Engineer: The target is 3-hydroxyacyl-ACP dehydratase from a Saprospiraceae bacterium: MNTLLQGEEIQSYLPQRPPIVMVDKLWHSDEKETLSGLFISEDNLFVENGHLAEPGIMENIAQTAALRAGYFFKKRNLPVPLGFIGSFKNLEIYALPKIGSDIKTTVTLLHEVMDISVFEGGVFQGDTRIASCEIKIFVMDKTKQND

The starting design is a 94-residue minibinder: EPLSRYDVELSEDELEMAARFASLIDRRARERDFDREDERQLEEIEEELRRRAERSGNPRGARLVEKLLAAEPTEIWYPALVFLLALQRERRVR

Co-folded model of the target and the binder:
Amino acid sequence: MNTLLQGEEIQSYLPQRPPIVMVDKLWHSDEKETLSGLFISEDNLFVENGHLAEPGIMENIAQTAALRAGYFFKKRNLPVPLGFIGSFKNLEIYALPKIGSDIKTTVTLLHEVMDISVFEGGVFQGDTRIASCEIKIFVMDKTKQND
Amino acid sequence: EPLSRYDVELSEDELEMAARFASLIDRRARERDFDREDERQLEEIEEELRRRAERSGNPRGARLVEKLLAAEPTEIWYPALVFLLALQRERRVR
């Protein structure tokens, strides 16, 4: 399966920059679902004791949602919007992924009102779900319209 | 059974602080409409994050905030606030 985006081109679709980029692949994105990837490198800022720690998982989910927005806007020749986490609801973490492994992360749109989007998030190693949540994201595109 | 479970929700004041923080970081990174008052406001938000980390009573969260704020000077971690709040509420999963 080929990626839609990989490597450094991811940065053109996100407001975040190294060292805080927590996605490195986009596998799929449509109106309902976005699927990202991340290789867990030793030098990842959120790696602790050889594993991607909880804040890294949280940020990976959030940046998957951000990637959805960035991919949508950039395909329309619009600036990539800023966004931020409003909430995590029932975030359950079953395992922390090890250095040297890959994870895949889905966000599935549950509903969207104005600048607020709510997603169901899931993080996987292979077919095994290692984390799940509901995440609310606020998207800020108003300040960029006056640029 | 999960290893951990979190519920995190930013208050309206926290959402406004997060939005201002994100706007300030973006403008500094793009070097536009960013003046000395904006720099002062950014420093105030960074200090507020440190104060919250000290008051959290969670040494793990405090260390994470310190690590993130010590990273590249041009990058300020919006996730640090969210994670600090999550660690404060880790014990209230429902």

How does it sit?

Analyst: All structures and binding effects here are computed, not observed. The binder's strand pairs, backbone to backbone, along target Gly86 to Ile93. Its first helix covers target Phe84, its third reaches target Leu45, Phe46, Glu48 and Glu54, and its fourth rests against target Met58, Ile85 and Phe88.

Engineer: Take valine in place of binder Ser4, with serine in place of Asp33. Should that count as a gain-of-binding variant?

Analyst: Yes, it gains predicted binding and becomes the baseline. Val4 keeps the backbone hydrogen bond to target Ile93 and adds packing against it. Valine also suits strands. Loop position 33 has no lasting contact either way, so Val4 is the likelier contributor, though neither swap is isolated.

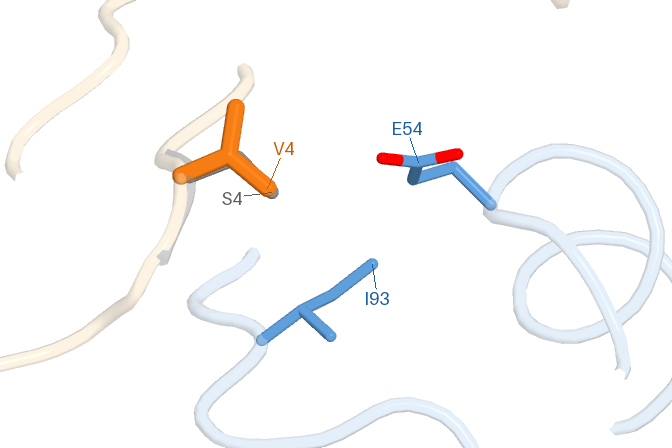
Valine (orange) in place of binder Ser4 (gray), with target Glu54 and Ile93 (blue). Dashes in these pictures mark polar contacts in a single prediction; the discussion ignores those that don't recur across predictions.

Engineer: Is binding preserved with glycine in place of binder Arg60?

Analyst: No, it's predicted to be reduced, so the baseline stays. Arg60, on the third helix, forms salt bridges with target Glu48 and Glu54. Glycine loses both, and its flexibility may also loosen the helix.

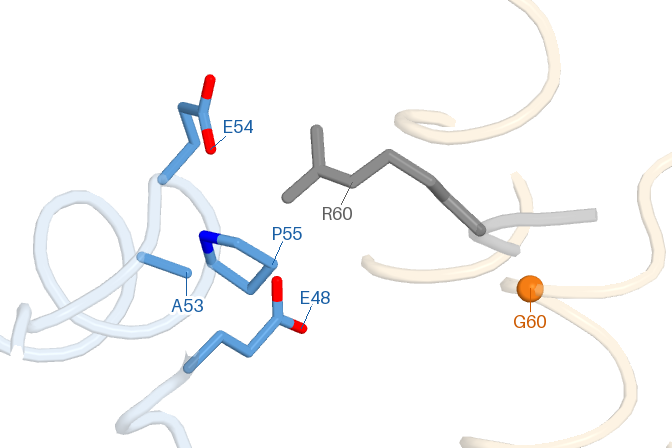
Glycine in place of binder Arg60, with target Glu48 and Glu54.

Engineer: Claim: the variant with glutamine in place of binder Tyr78 and the baseline bind about equally in the predictions. True or false?

Analyst: False; the variant is predicted to bind better and becomes the baseline. From the fourth helix, both residues lie against target Phe84 and Ile85 and hydrogen-bond to the Ile85 backbone. The ring seems dispensable, but these unchanged contacts don't explain the gain.

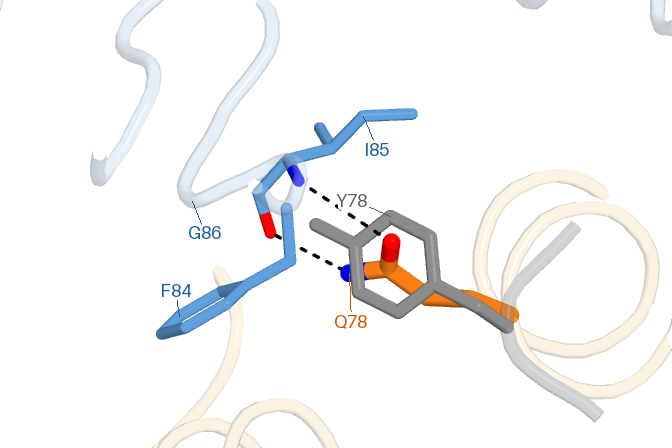
Glutamine in place of binder Tyr78, with target Phe84, Ile85 and Gly86.

Engineer: What do phenylalanine in place of binder Leu15 and glutamine in place of Lys67 do to the strength of the complex?

Analyst: They weaken it, as modelled. On the first helix, Phe15 meets target Phe84 and Phe138, as leucine does. On the third, Gln67 loses lysine's hydrogen bond to the backbone of target Val47 and only grazes target Leu45. Either swap could be responsible.

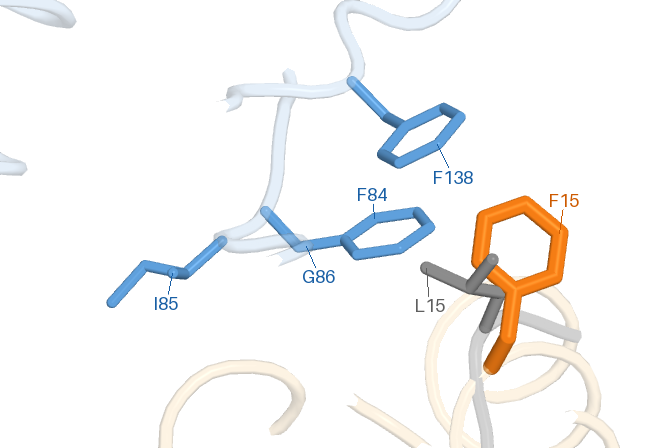
Phenylalanine in place of binder Leu15, with target Phe84 and Phe138.

Engineer: True or false: relative to the baseline, glutamine in place of binder Tyr6, with leucine in place of Arg92, would favor binding.

Analyst: False; the pair is expected to disfavor it. In the baseline, Tyr6 reaches from the strand to target Glu54, Met58, Leu91 and Ile93. Glutamine keeps only the backbone pairing with Leu91. The binder's loop gains a contact between Leu92 and target Glu54, apparently too little to compensate.

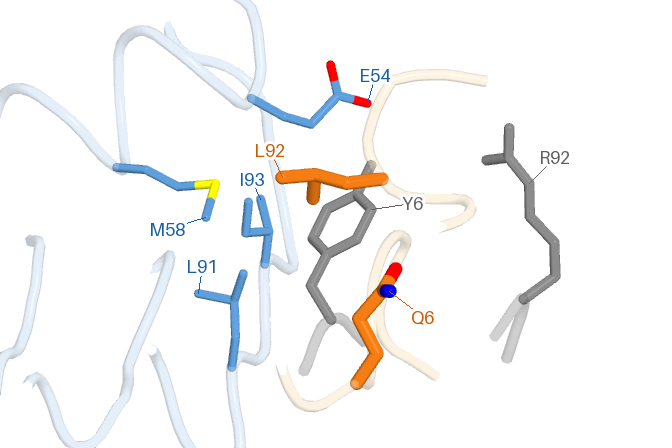
Glutamine in place of binder Tyr6 and leucine in place of Arg92, with target Glu54, Met58, Leu91 and Ile93.

Engineer: Is glutamine in place of binder Tyr6, by itself, likely to harm binding?

Analyst: Yes, it's predicted to be harmful. Again the backbone bond survives while the ring's packing disappears. That suggests this largely nonpolar patch needs a broad side chain as well as strand pairing.

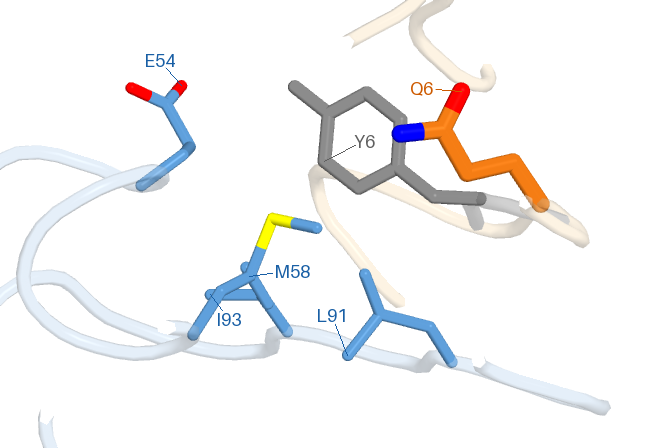
Glutamine in place of binder Tyr6, with target Glu54, Met58, Leu91 and Ile93.

Engineer: Should glutamine in place of binder Tyr6, plus valine in place of Gln88, be considered a gain-of-binding variant?

Analyst: No, it loses predicted binding. Binder position 88, on the fourth helix, makes no stable target contact with either residue. The missing tyrosine packing remains the likely cause.

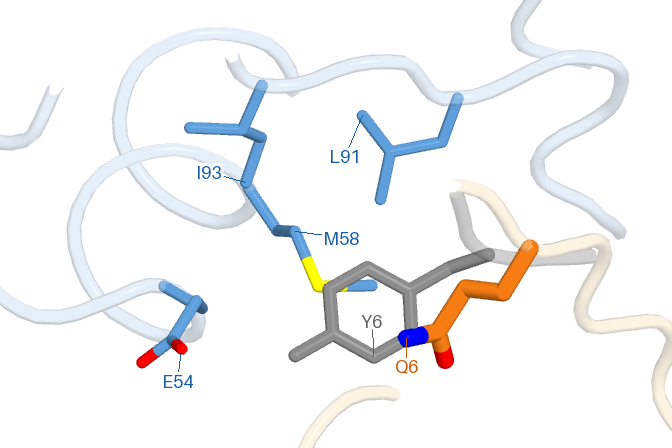
Glutamine in place of binder Tyr6, with target Met58, Leu91 and Ile93.

Engineer: Is binding preserved with asparagine in place of binder Leu84?

Analyst: No, computed binding is reduced. Neither residue holds a target contact, so there is no direct explanation, although binder Tyr6 slips off target Ile93. Asparagine is polar and a poor helix former, so it may unsettle the fourth helix.

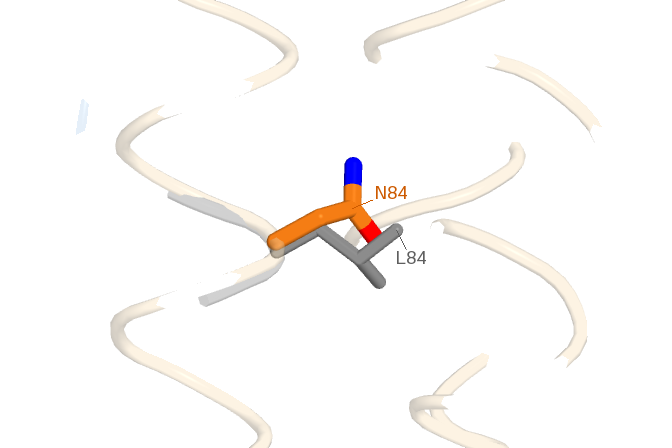
Asparagine in place of binder Leu84.

Engineer: Claim: leucine in place of binder Gln78, with isoleucine in place of Arg89, leaves predicted binding about equal to the baseline's. True or false?

Analyst: False; the variant is predicted to bind far worse. Leucine's side chain cannot hydrogen-bond to the backbone of target Ile85, and it settles against target Gln16, Gly83 and Phe84. Ile89, on the same helix, merely brushes target Pro55, where arginine has no steady partner. The lost hydrogen bond is a plausible cause, but the swaps aren't separated.

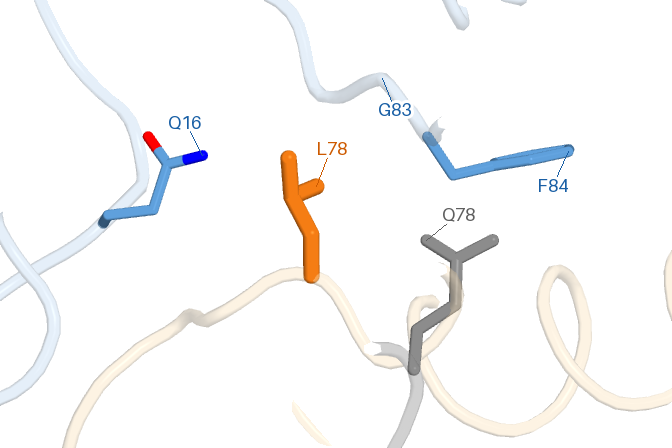
Leucine in place of binder Gln78, the old binder overlaid on the new pose, with target Gln16, Gly83 and Phe84.

Engineer: What does phenylalanine in place of binder Leu15 do to the complex on its own?

Analyst: It's predicted to weaken it. The ring still meets target Phe84 and Phe138, but binder Ala18 loses its contact with Phe84. The extra bulk may keep the first helix from seating closely.

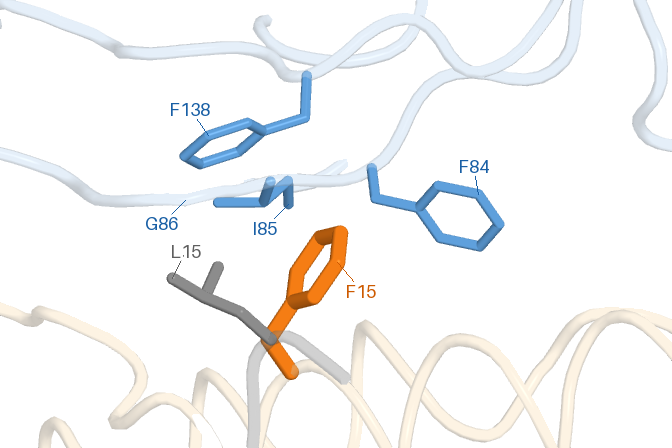
Phenylalanine in place of binder Leu15, with target Phe84 and Phe138.

Engineer: True or false: serine in place of binder Glu1, with glycine in place of Arg60, would favor binding over the baseline.

Analyst: False; the prediction disfavors it strongly. The salt bridges to target Glu48 and Glu54 vanish again, while the binder's first residue only skims target Tyr94 either way. The contacts don't explain why the loss is larger than with glycine alone.

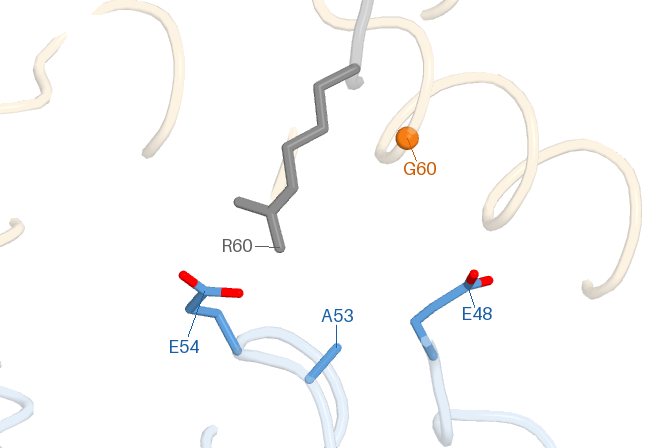
Glycine in place of binder Arg60, with target Glu48, Ala53 and Glu54.

Engineer: Is isoleucine in place of binder Val8, with valine in place of Gln88, likely to be harmful?

Analyst: Yes, harm is expected. On the strand, Ile8 keeps the backbone bond and packing with target Phe88 and adds target Met58, but binder Tyr6 loses target Ile93. Binder Val88 still has no lasting contact. Isoleucine may crowd the tyrosine, or valine may suit its helix poorly.

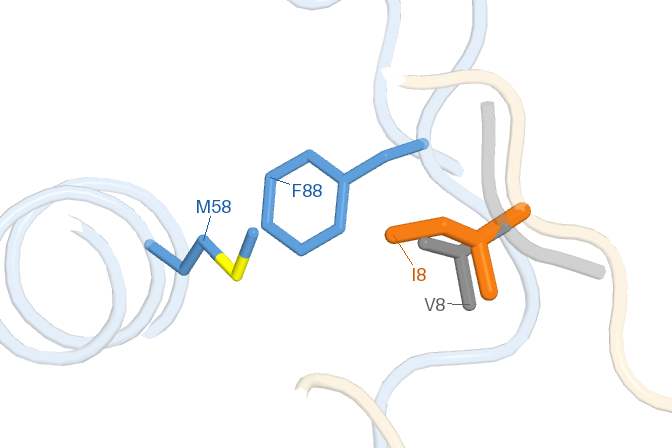
Isoleucine in place of binder Val8, with target Met58 and Phe88.

Engineer: Should serine in place of binder Pro2, with tyrosine in place of Arg5, count as a gain of binding?

Analyst: No, the predicted effect is about neutral, so the baseline stays. Ser2 trades proline's packing on target Glu92 and Tyr94 for glancing contacts. Tyr5 still lies against target Glu92, but loses the salt bridge to it and a hydrogen bond to target Asn90. These interactions may matter little, or the swaps may offset each other.

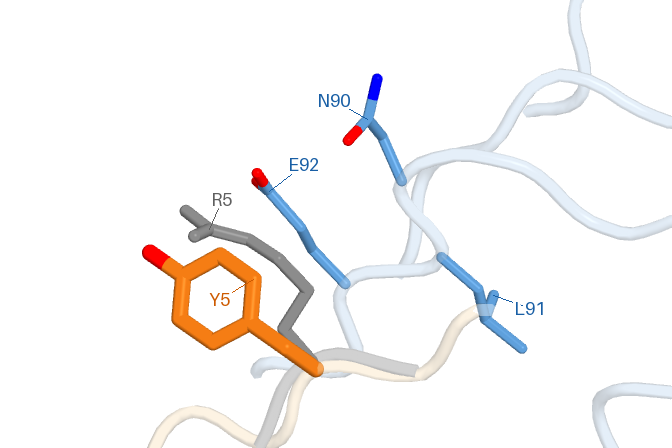
Tyrosine in place of binder Arg5, with target Asn90, Leu91 and Glu92.

Engineer: Is binding preserved with valine in place of binder Asp26?

Analyst: No, modelled binding drops. Both residues touch target Leu82 from the first helix, but only aspartate forms a salt bridge with target Lys142. The negative charge probably matters here.

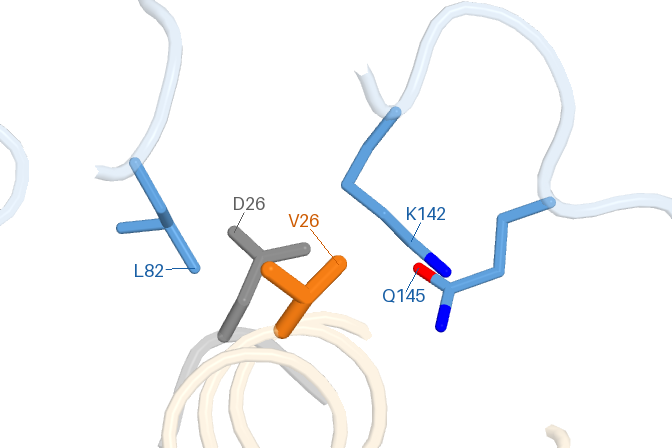
Valine in place of binder Asp26, with target Leu82 and Lys142.

Engineer: Claim: arginine in place of binder Lys67, with lysine in place of Gln78, about matches the baseline in predicted binding. True or false?

Analyst: False; the variant is computed to bind worse. Arg67 loses the hydrogen bond to the backbone of target Val47 and barely reaches target Leu45. Lys78 gives up glutamine's hold on target Phe84 and Ile85. Either loss could account for the result.

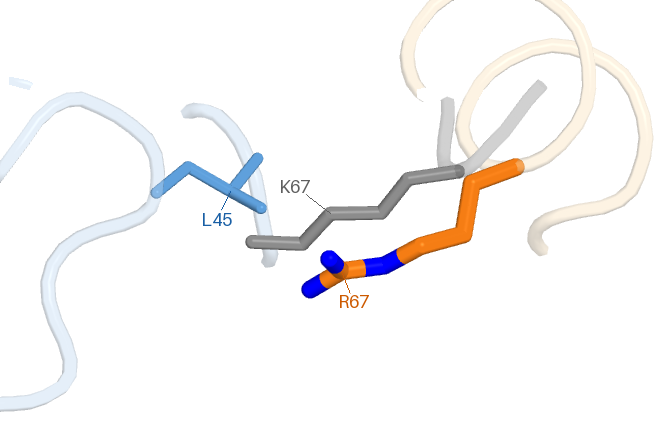
Arginine in place of binder Lys67, the old binder overlaid on the new pose, with target Leu45.

Engineer: Which design is best overall?

Analyst: The one carrying valine in place of Ser4, serine in place of Asp33 and glutamine in place of Tyr78. It is predicted to bind better than the start, with a confidently modelled interface.

Its sequence is: EPLVRYDVELSEDELEMAARFASLIDRRARERSFDREDERQLEEIEEELRRRAERSGNPRGARLVEKLLAAEPTEIWQPALVFLLALQRERRVR

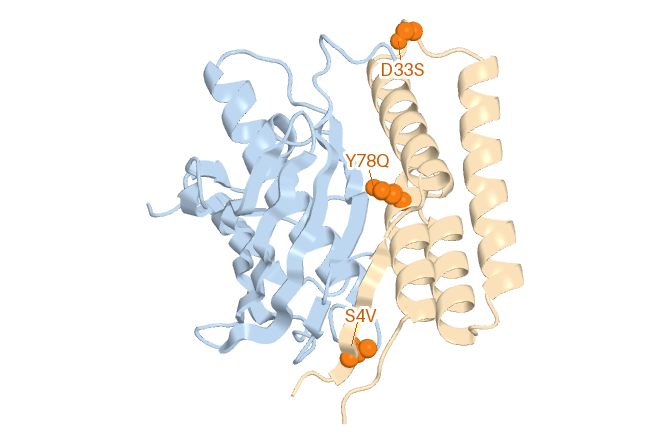
The final complex, with the target pale blue, the binder pale orange and the side chains that differ from the start as orange spheres.

Engineer: What does this target want from a binder?

Analyst: The predictions favor a strand paired along target Gly86 to Ile93, with binder Tyr6 covering the patch around target Met58 and Leu91, and perhaps binder Val4 adding packing. They favor complementary charges: binder Arg60 against target Glu48 and Glu54, and binder Asp26 against target Lys142. Beside target Phe84, they prefer leucine at binder position 15, and at 78 a glutamine that hydrogen-bonds to the backbone of target Ile85.

They argue against removing those charges or the Tyr6 ring, and against enlarging Leu15 to phenylalanine. Leucine or lysine at 78, isoleucine at 8 and replacements for Lys67 also look unfavorable, though only paired swaps support that. Binder Leu84 appears worth keeping even without a target contact, probably to support the helix that carries Gln78.